# A Nanobody on an HTH marR-Type Domain: Side Chains and Their Partners

The target is an HTH marR-type domain-containing protein from Secundilactobacillus.

Target sequence: MLTTAQLAGMRRFDRNYTYRLGLLAKHVFDTNLSWPEARVLMLIAETAPTSPKTVAAGLALDRSYTSRLINRLMAQSLLTKTPSAEDSRAVILELTTTGKQLNDTLNQLSDQQLRQLLDPLSPEEQQQVFDAIETLNRLLLP

Starting nanobody, numbered like the target by simple position along the chain shown: DVQLQASGGGSVQAGGSLRLSCVASQNIFYGTPLGWYRQVPGSQRERVALIVYGFTEYAGSVEGRFTISRDNAKNSIYLQMNNLKPEDSAVYYCRASESYSYWGQGTQVTVSS

The structures and outcomes below are all computed, not measured: they are plausible predictions from a structural model that no experiment has checked.

## 1. F29L with L50T

This design carries two mutations, F29L in CDR1 and L50T in CDR2. It ranks far lower than the starting nanobody, which remains the working design. In the starting design, F29 only grazes the target's N137, while L50 lies against T47, a helix residue of the target. With both mutations in place, the model no longer settles on a reliable placement for either residue. Threonine is smaller and more polar than leucine, so a weaker nonpolar contact at T47 may contribute, but the pair cannot be separated here.

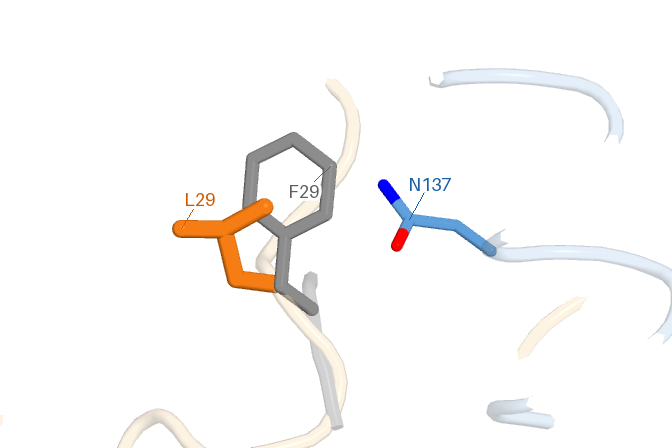
F29L laid onto the earlier design's pose, near target residue N137, with the old side chain in gray, the new one in orange and the target's residues in blue. Each close-up shows one of several predicted models, with close polar atoms joined by dashes; some don't hold up in repeat predictions, and the text doesn't count them.

## 2. E57L

A single mutation in CDR2, E57L, is expected to hurt badly, and the working design stays as it was. E57 hydrogen-bonds to the target's T54 and also rests against it. Once leucine takes its place, the modelled complex loses its confident arrangement. Leucine's side chain cannot form a hydrogen bond, so the likely cost is a polar partner for T54.

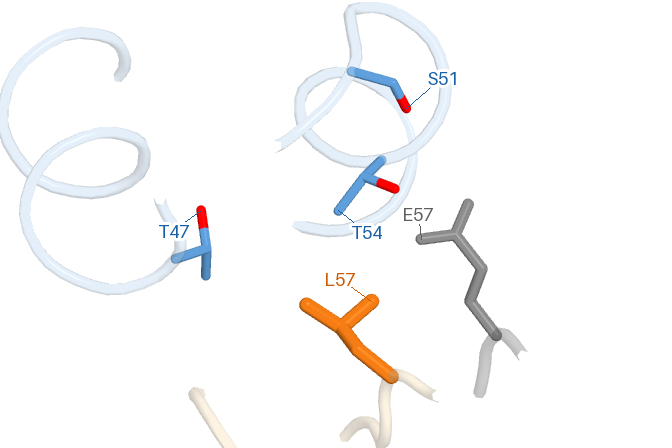
E57L near target residues T47, S51 and T54.

## 3. L50H with S99A

Here L50H in CDR2 is joined by S99A in CDR3. The design is far less likely to bind, by the model, and is not carried forward. Before the change, L50 sits on the target's T47 and S99 on N107, another helix residue. Neither replacement is given a dependable position. Histidine is more polar than leucine, which may suit the contact at T47 poorly. Alanine's share of the loss is unknown.

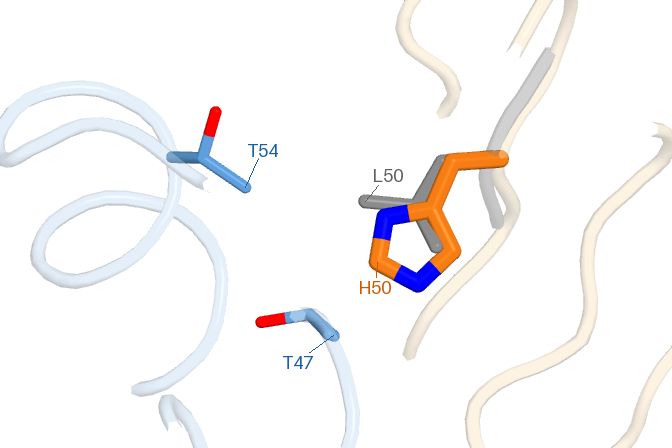
L50H laid onto the earlier design's pose, near target residues T47 and T54.

## 4. R95L with S97P

Both mutations, R95L and S97P, fall in CDR3. Together they underperform in silico by a wide margin, leaving the working design unchanged. R95 makes only light contact with the target's A45, E46 and A48. S97 does more: its side chain hydrogen-bonds to the backbone of E46 and packs against that residue. The double mutant has no trustworthy predicted pose. Losing arginine's positive charge close to acidic E46 may matter, though proline's rigid ring could equally be to blame.

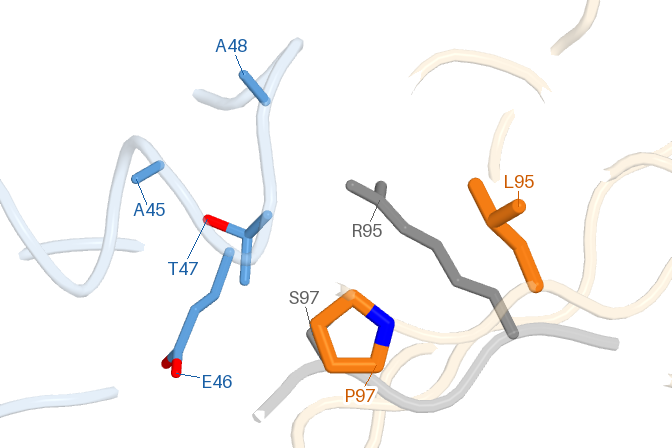
S97P and R95L near target residues A45, E46, T47 and A48.

## 5. L50R with E98N

This design pairs L50R in CDR2 with E98N in CDR3. Its rank drops far below that of the working design, which is kept. L50 again starts out packed on the target's T47, whereas E98 has just a glancing contact with E46. After the change, the model cannot place the interface with confidence. Arginine brings length and a positive charge to a spot where a compact nonpolar side chain had fitted, a plausible source of trouble. What E98N adds to the result remains open.

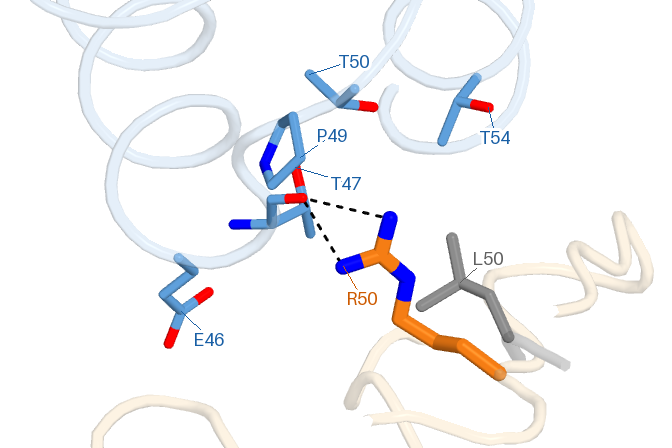
L50R near target residues E46, T47, P49, T50 and T54.

## 6. S99G

One CDR3 mutation, S99G, outperforms the working design in silico and is carried forward. S99 packs on the target's N107. G99, with no side chain to offer, merely skims N107 and E46, and elsewhere E57 gives up its packing on T54. On paper the interface has therefore lost contacts, and those contacts do not explain the better rank.

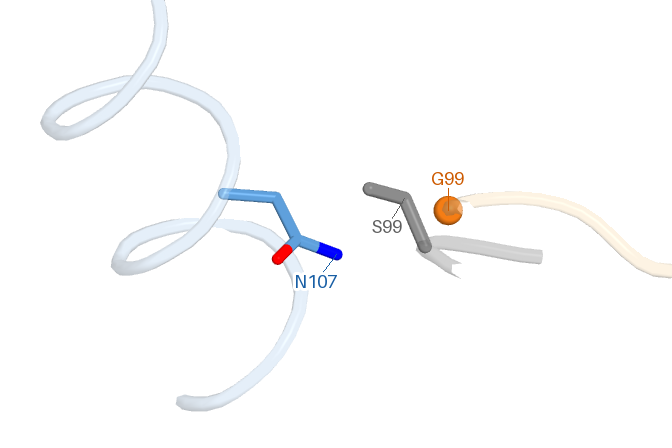
S99G near target residue N107.

## 7. F55H

F55H, a lone mutation in CDR2, leaves the predicted ranking about where it was, so F55 is retained. In the working design, F55 packs on K53, T54 and A57 of the target. H55 keeps only the contact with A57. Histidine is smaller and more polar than phenylalanine but is still aromatic, which may be enough to hold the position's value despite the narrower footprint.

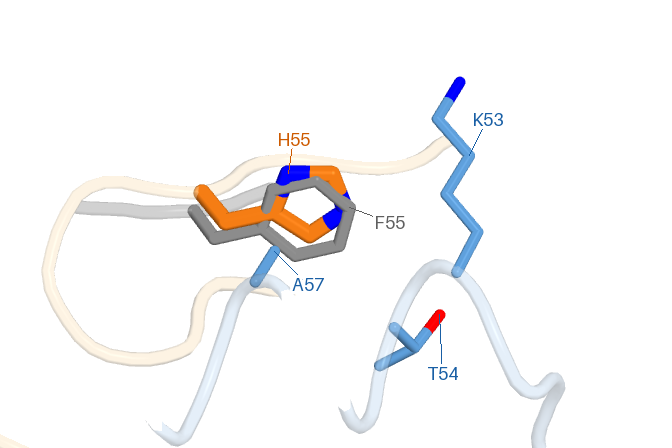
F55H near target residues K53, T54 and A57.

## 8. F29G with S97Q

The two mutations are F29G in CDR1 and S97Q in CDR3. By the model, the resulting design is far less likely to bind, and it is set aside. F29 now packs on the target's N137, and S97 on E46. Neither new residue is placed with confidence. Glycine removes the aromatic ring altogether, while glutamine puts a bulkier side chain beside E46. Either could be responsible, and the combination does not say which.

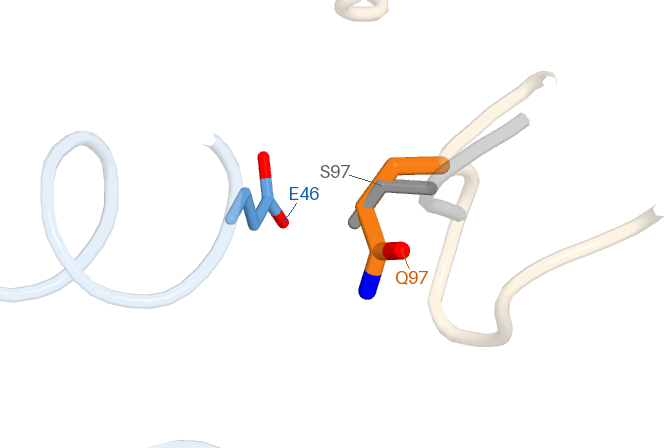
S97Q near target residue E46.

## 9. L50V

This time L50V is tested alone. It is expected to hurt severely, and L50 stays. The leucine packs on the target's T47; with valine, the confident pose disappears. Because valine is also nonpolar, hydrophobic character by itself seems insufficient. The likelier issue is size, as valine is shorter and may not fill the space against T47.

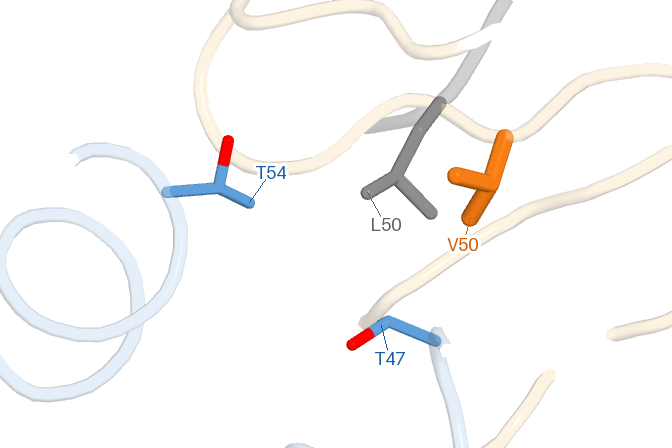
L50V near target residues T47 and T54.

## 10. Y53R with S97A

Y53R in CDR2 is combined with S97A in CDR3. The design ranks higher than the working design and replaces it. Y53 had hardly met the target's G58. R53 packs on that residue, and its side chain hydrogen-bonds to the G58 backbone. A97 still packs on E46, as S97 did, and the backbone of the neighbouring G99 gains a hydrogen bond to E46. There are losses too: F29 leaves N137, and Y30 leaves L141. Arginine's long, polar side chain offers a reasonable explanation for the new contact at G58, but the gain belongs to the pair.

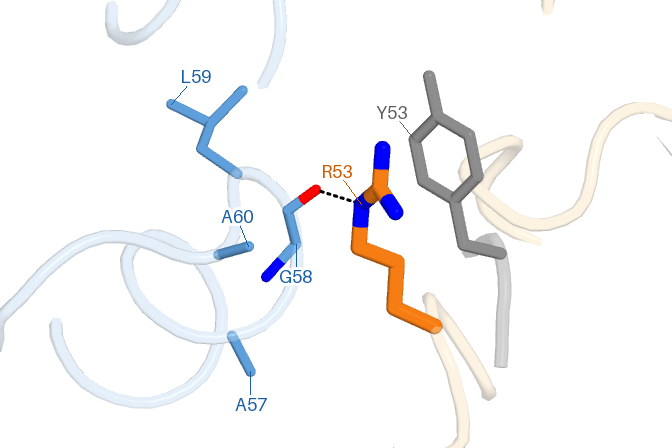
Y53R near target residues A57, G58, L59 and A60.

## 11. V52Q with R53H

Two neighbouring CDR2 residues change in this design, through V52Q and R53H. It underperforms in silico, clearly though not drastically, and the working design is kept. V52 had packed on the target's G58, and R53 had both packed there and hydrogen-bonded to its backbone. Afterward, Q52 lightly touches L43 and G58, H53 lightly touches G58, and F55 loses its packing on K53. Histidine is shorter than arginine, which may explain the missing hydrogen bond. How much of the decline comes from each mutation is unresolved.

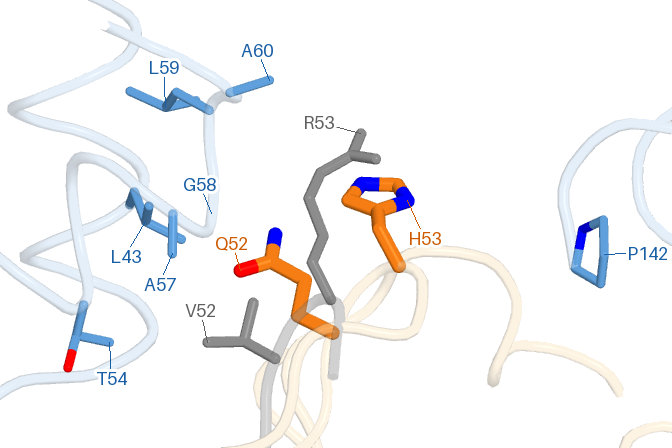
R53H and V52Q near target residues L43, T54, A57, G58, L59, A60 and P142.

## 12. E57Q

E57Q, again in CDR2, makes essentially no difference to the predicted rank, and E57 is retained. Both side chains hydrogen-bond to the target's T54. Glutamine is close to glutamate in size and is polar but uncharged. This suggests that the hydrogen bond matters here more than the negative charge, in keeping with the collapse seen when leucine took this position.

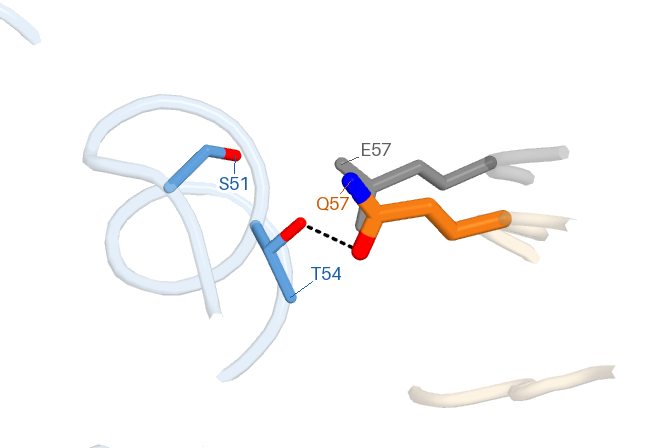
E57Q near target residues S51 and T54.

## 13. G99Q

G99Q gives CDR3 a long polar side chain where the working design has none. The two designs rank about level, and G99 stays. The mutation costs the backbone hydrogen bond from residue 99 to the target's E46, but Q99 packs on N107. Elsewhere, F29 gains packing on I133 and N137, and the backbone of Y30 gains a hydrogen bond to N137. These gains and losses may roughly cancel.

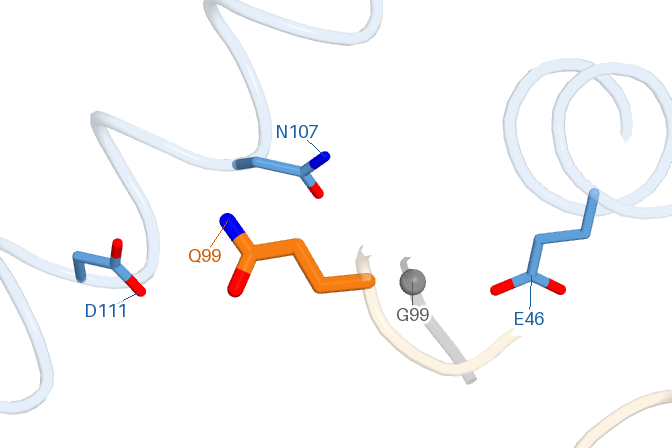
G99Q near target residues E46, N107 and D111.

## 14. F29W

With F29W, one large aromatic side chain in CDR1 is exchanged for another. The model sees no meaningful change in the likelihood of binding, and F29 is kept. Both F29 and W29 pack on the target's L141, in a loop near the end of the chain. Their shared aromatic, largely nonpolar character probably accounts for the even result.

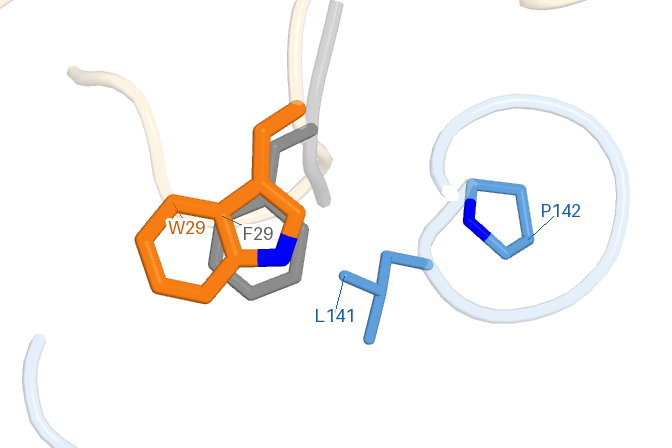
F29W near target residues L141 and P142.

## 15. Y30N with F55H

Y30N in CDR1 is tried together with F55H in CDR2. The pair is expected to help: it ranks above the working design and takes its place. Y30 had scarcely touched the target's P142. N30 packs on it, and its side chain hydrogen-bonds to the P142 backbone. H55 preserves the packing that F55 had on K53, T54 and A57, and adds a hydrogen bond to T54. Small or polar side chains able to hydrogen-bond appear to suit both places. F55H alone had made no difference in an earlier background, so Y30N may be important, but the combination does not prove it.

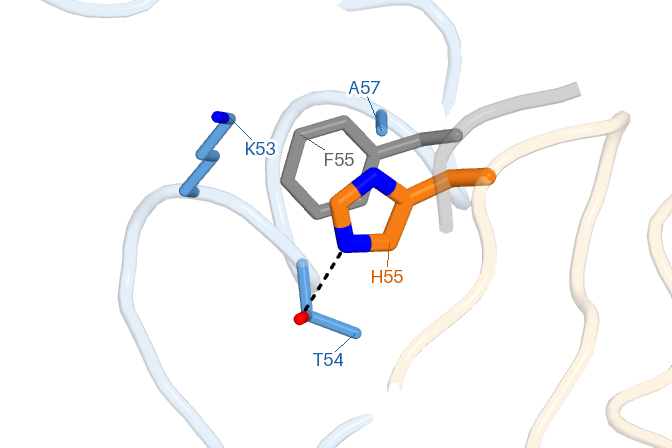
F55H near target residues K53, T54 and A57.

## 16. P33K with R95Y

The mutations are P33K in CDR1 and R95Y in CDR3. Their design ranks far below the working design, which is left untouched. P33 had packed on the target's L43 and T47, and R95 had hydrogen-bonded through its side chain to the backbone of E46. Neither replacement receives a confident position. Lysine places a charge where compact, nonpolar proline had met L43, while tyrosine lacks arginine's positive charge. Both are plausible causes, and they cannot be told apart.

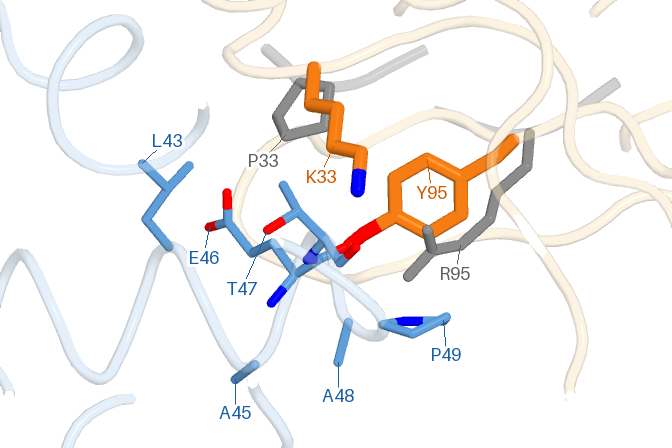
P33K and R95Y near target residues L43, A45, E46, T47, A48 and P49.

## The final design

The highest-ranked design combines S99G, Y53R, S97A, Y30N and F55H. It ranks far above the starting nanobody, and its predicted interface is confident.

Final nanobody sequence: DVQLQASGGGSVQAGGSLRLSCVASQNIFNGTPLGWYRQVPGSQRERVALIVRGHTEYAGSVEGRFTISRDNAKNSIYLQMNNLKPEDSAVYYCRAAEGYSYWGQGTQVTVSS

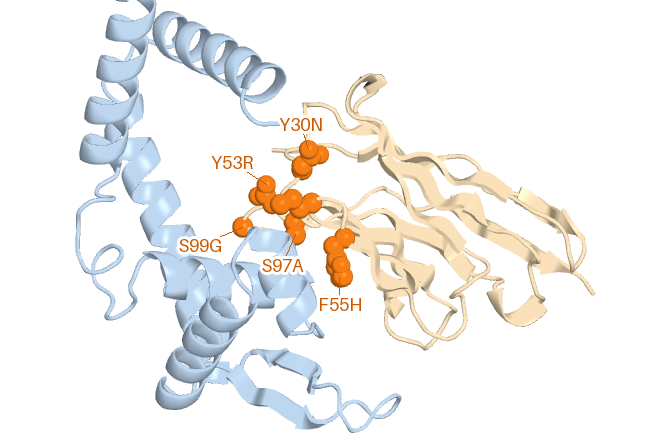
The whole final complex, with the target in pale blue, the binder in pale orange and the side chains that differ from the start as orange spheres.

## What this target wants from a binder

The predictions favor a nonpolar core at the target's T47, edged by hydrogen bonds. Binder position 50 is the strictest: leucine packs on T47, and threonine, histidine, arginine and valine all accompany large predicted losses. Only valine was tested alone, but its failure suggests that size matters as well as hydrophobicity. P33 also packs on T47 and on L43, and is best left alone until lysine's effect is separated from that of R95Y.

At position 57, the target's T54 favors a side chain that can hydrogen-bond. Glutamate and glutamine serve equally well, and leucine should be avoided. Position 55, beside K53, T54 and A57, accepts phenylalanine or histidine. Around G58, the predictions favor V52 with R53, though neither mutation was isolated.

Near E46, R95 looks worth keeping, since both designs that replaced it fell sharply, each with a second mutation. Position 97 appears to accept a small side chain such as alanine; proline and glutamine appeared only in failed pairs. Glycine is favored over serine at 99 for reasons the contacts do not reveal, and glutamine matches glycine there.

Toward the end of the target chain, position 29 favors a large aromatic side chain against L141. Tryptophan equals phenylalanine, while leucine and glycine are doubtful choices. Asparagine at 30 is promising for its hydrogen bond to the P142 backbone, though its benefit is not separated from that of H55. R47, which hydrogen-bonds to the backbones of T47 and P49, and Y100, which contacts N107 and D111, were never varied. Keeping them is sensible, but their importance is untested.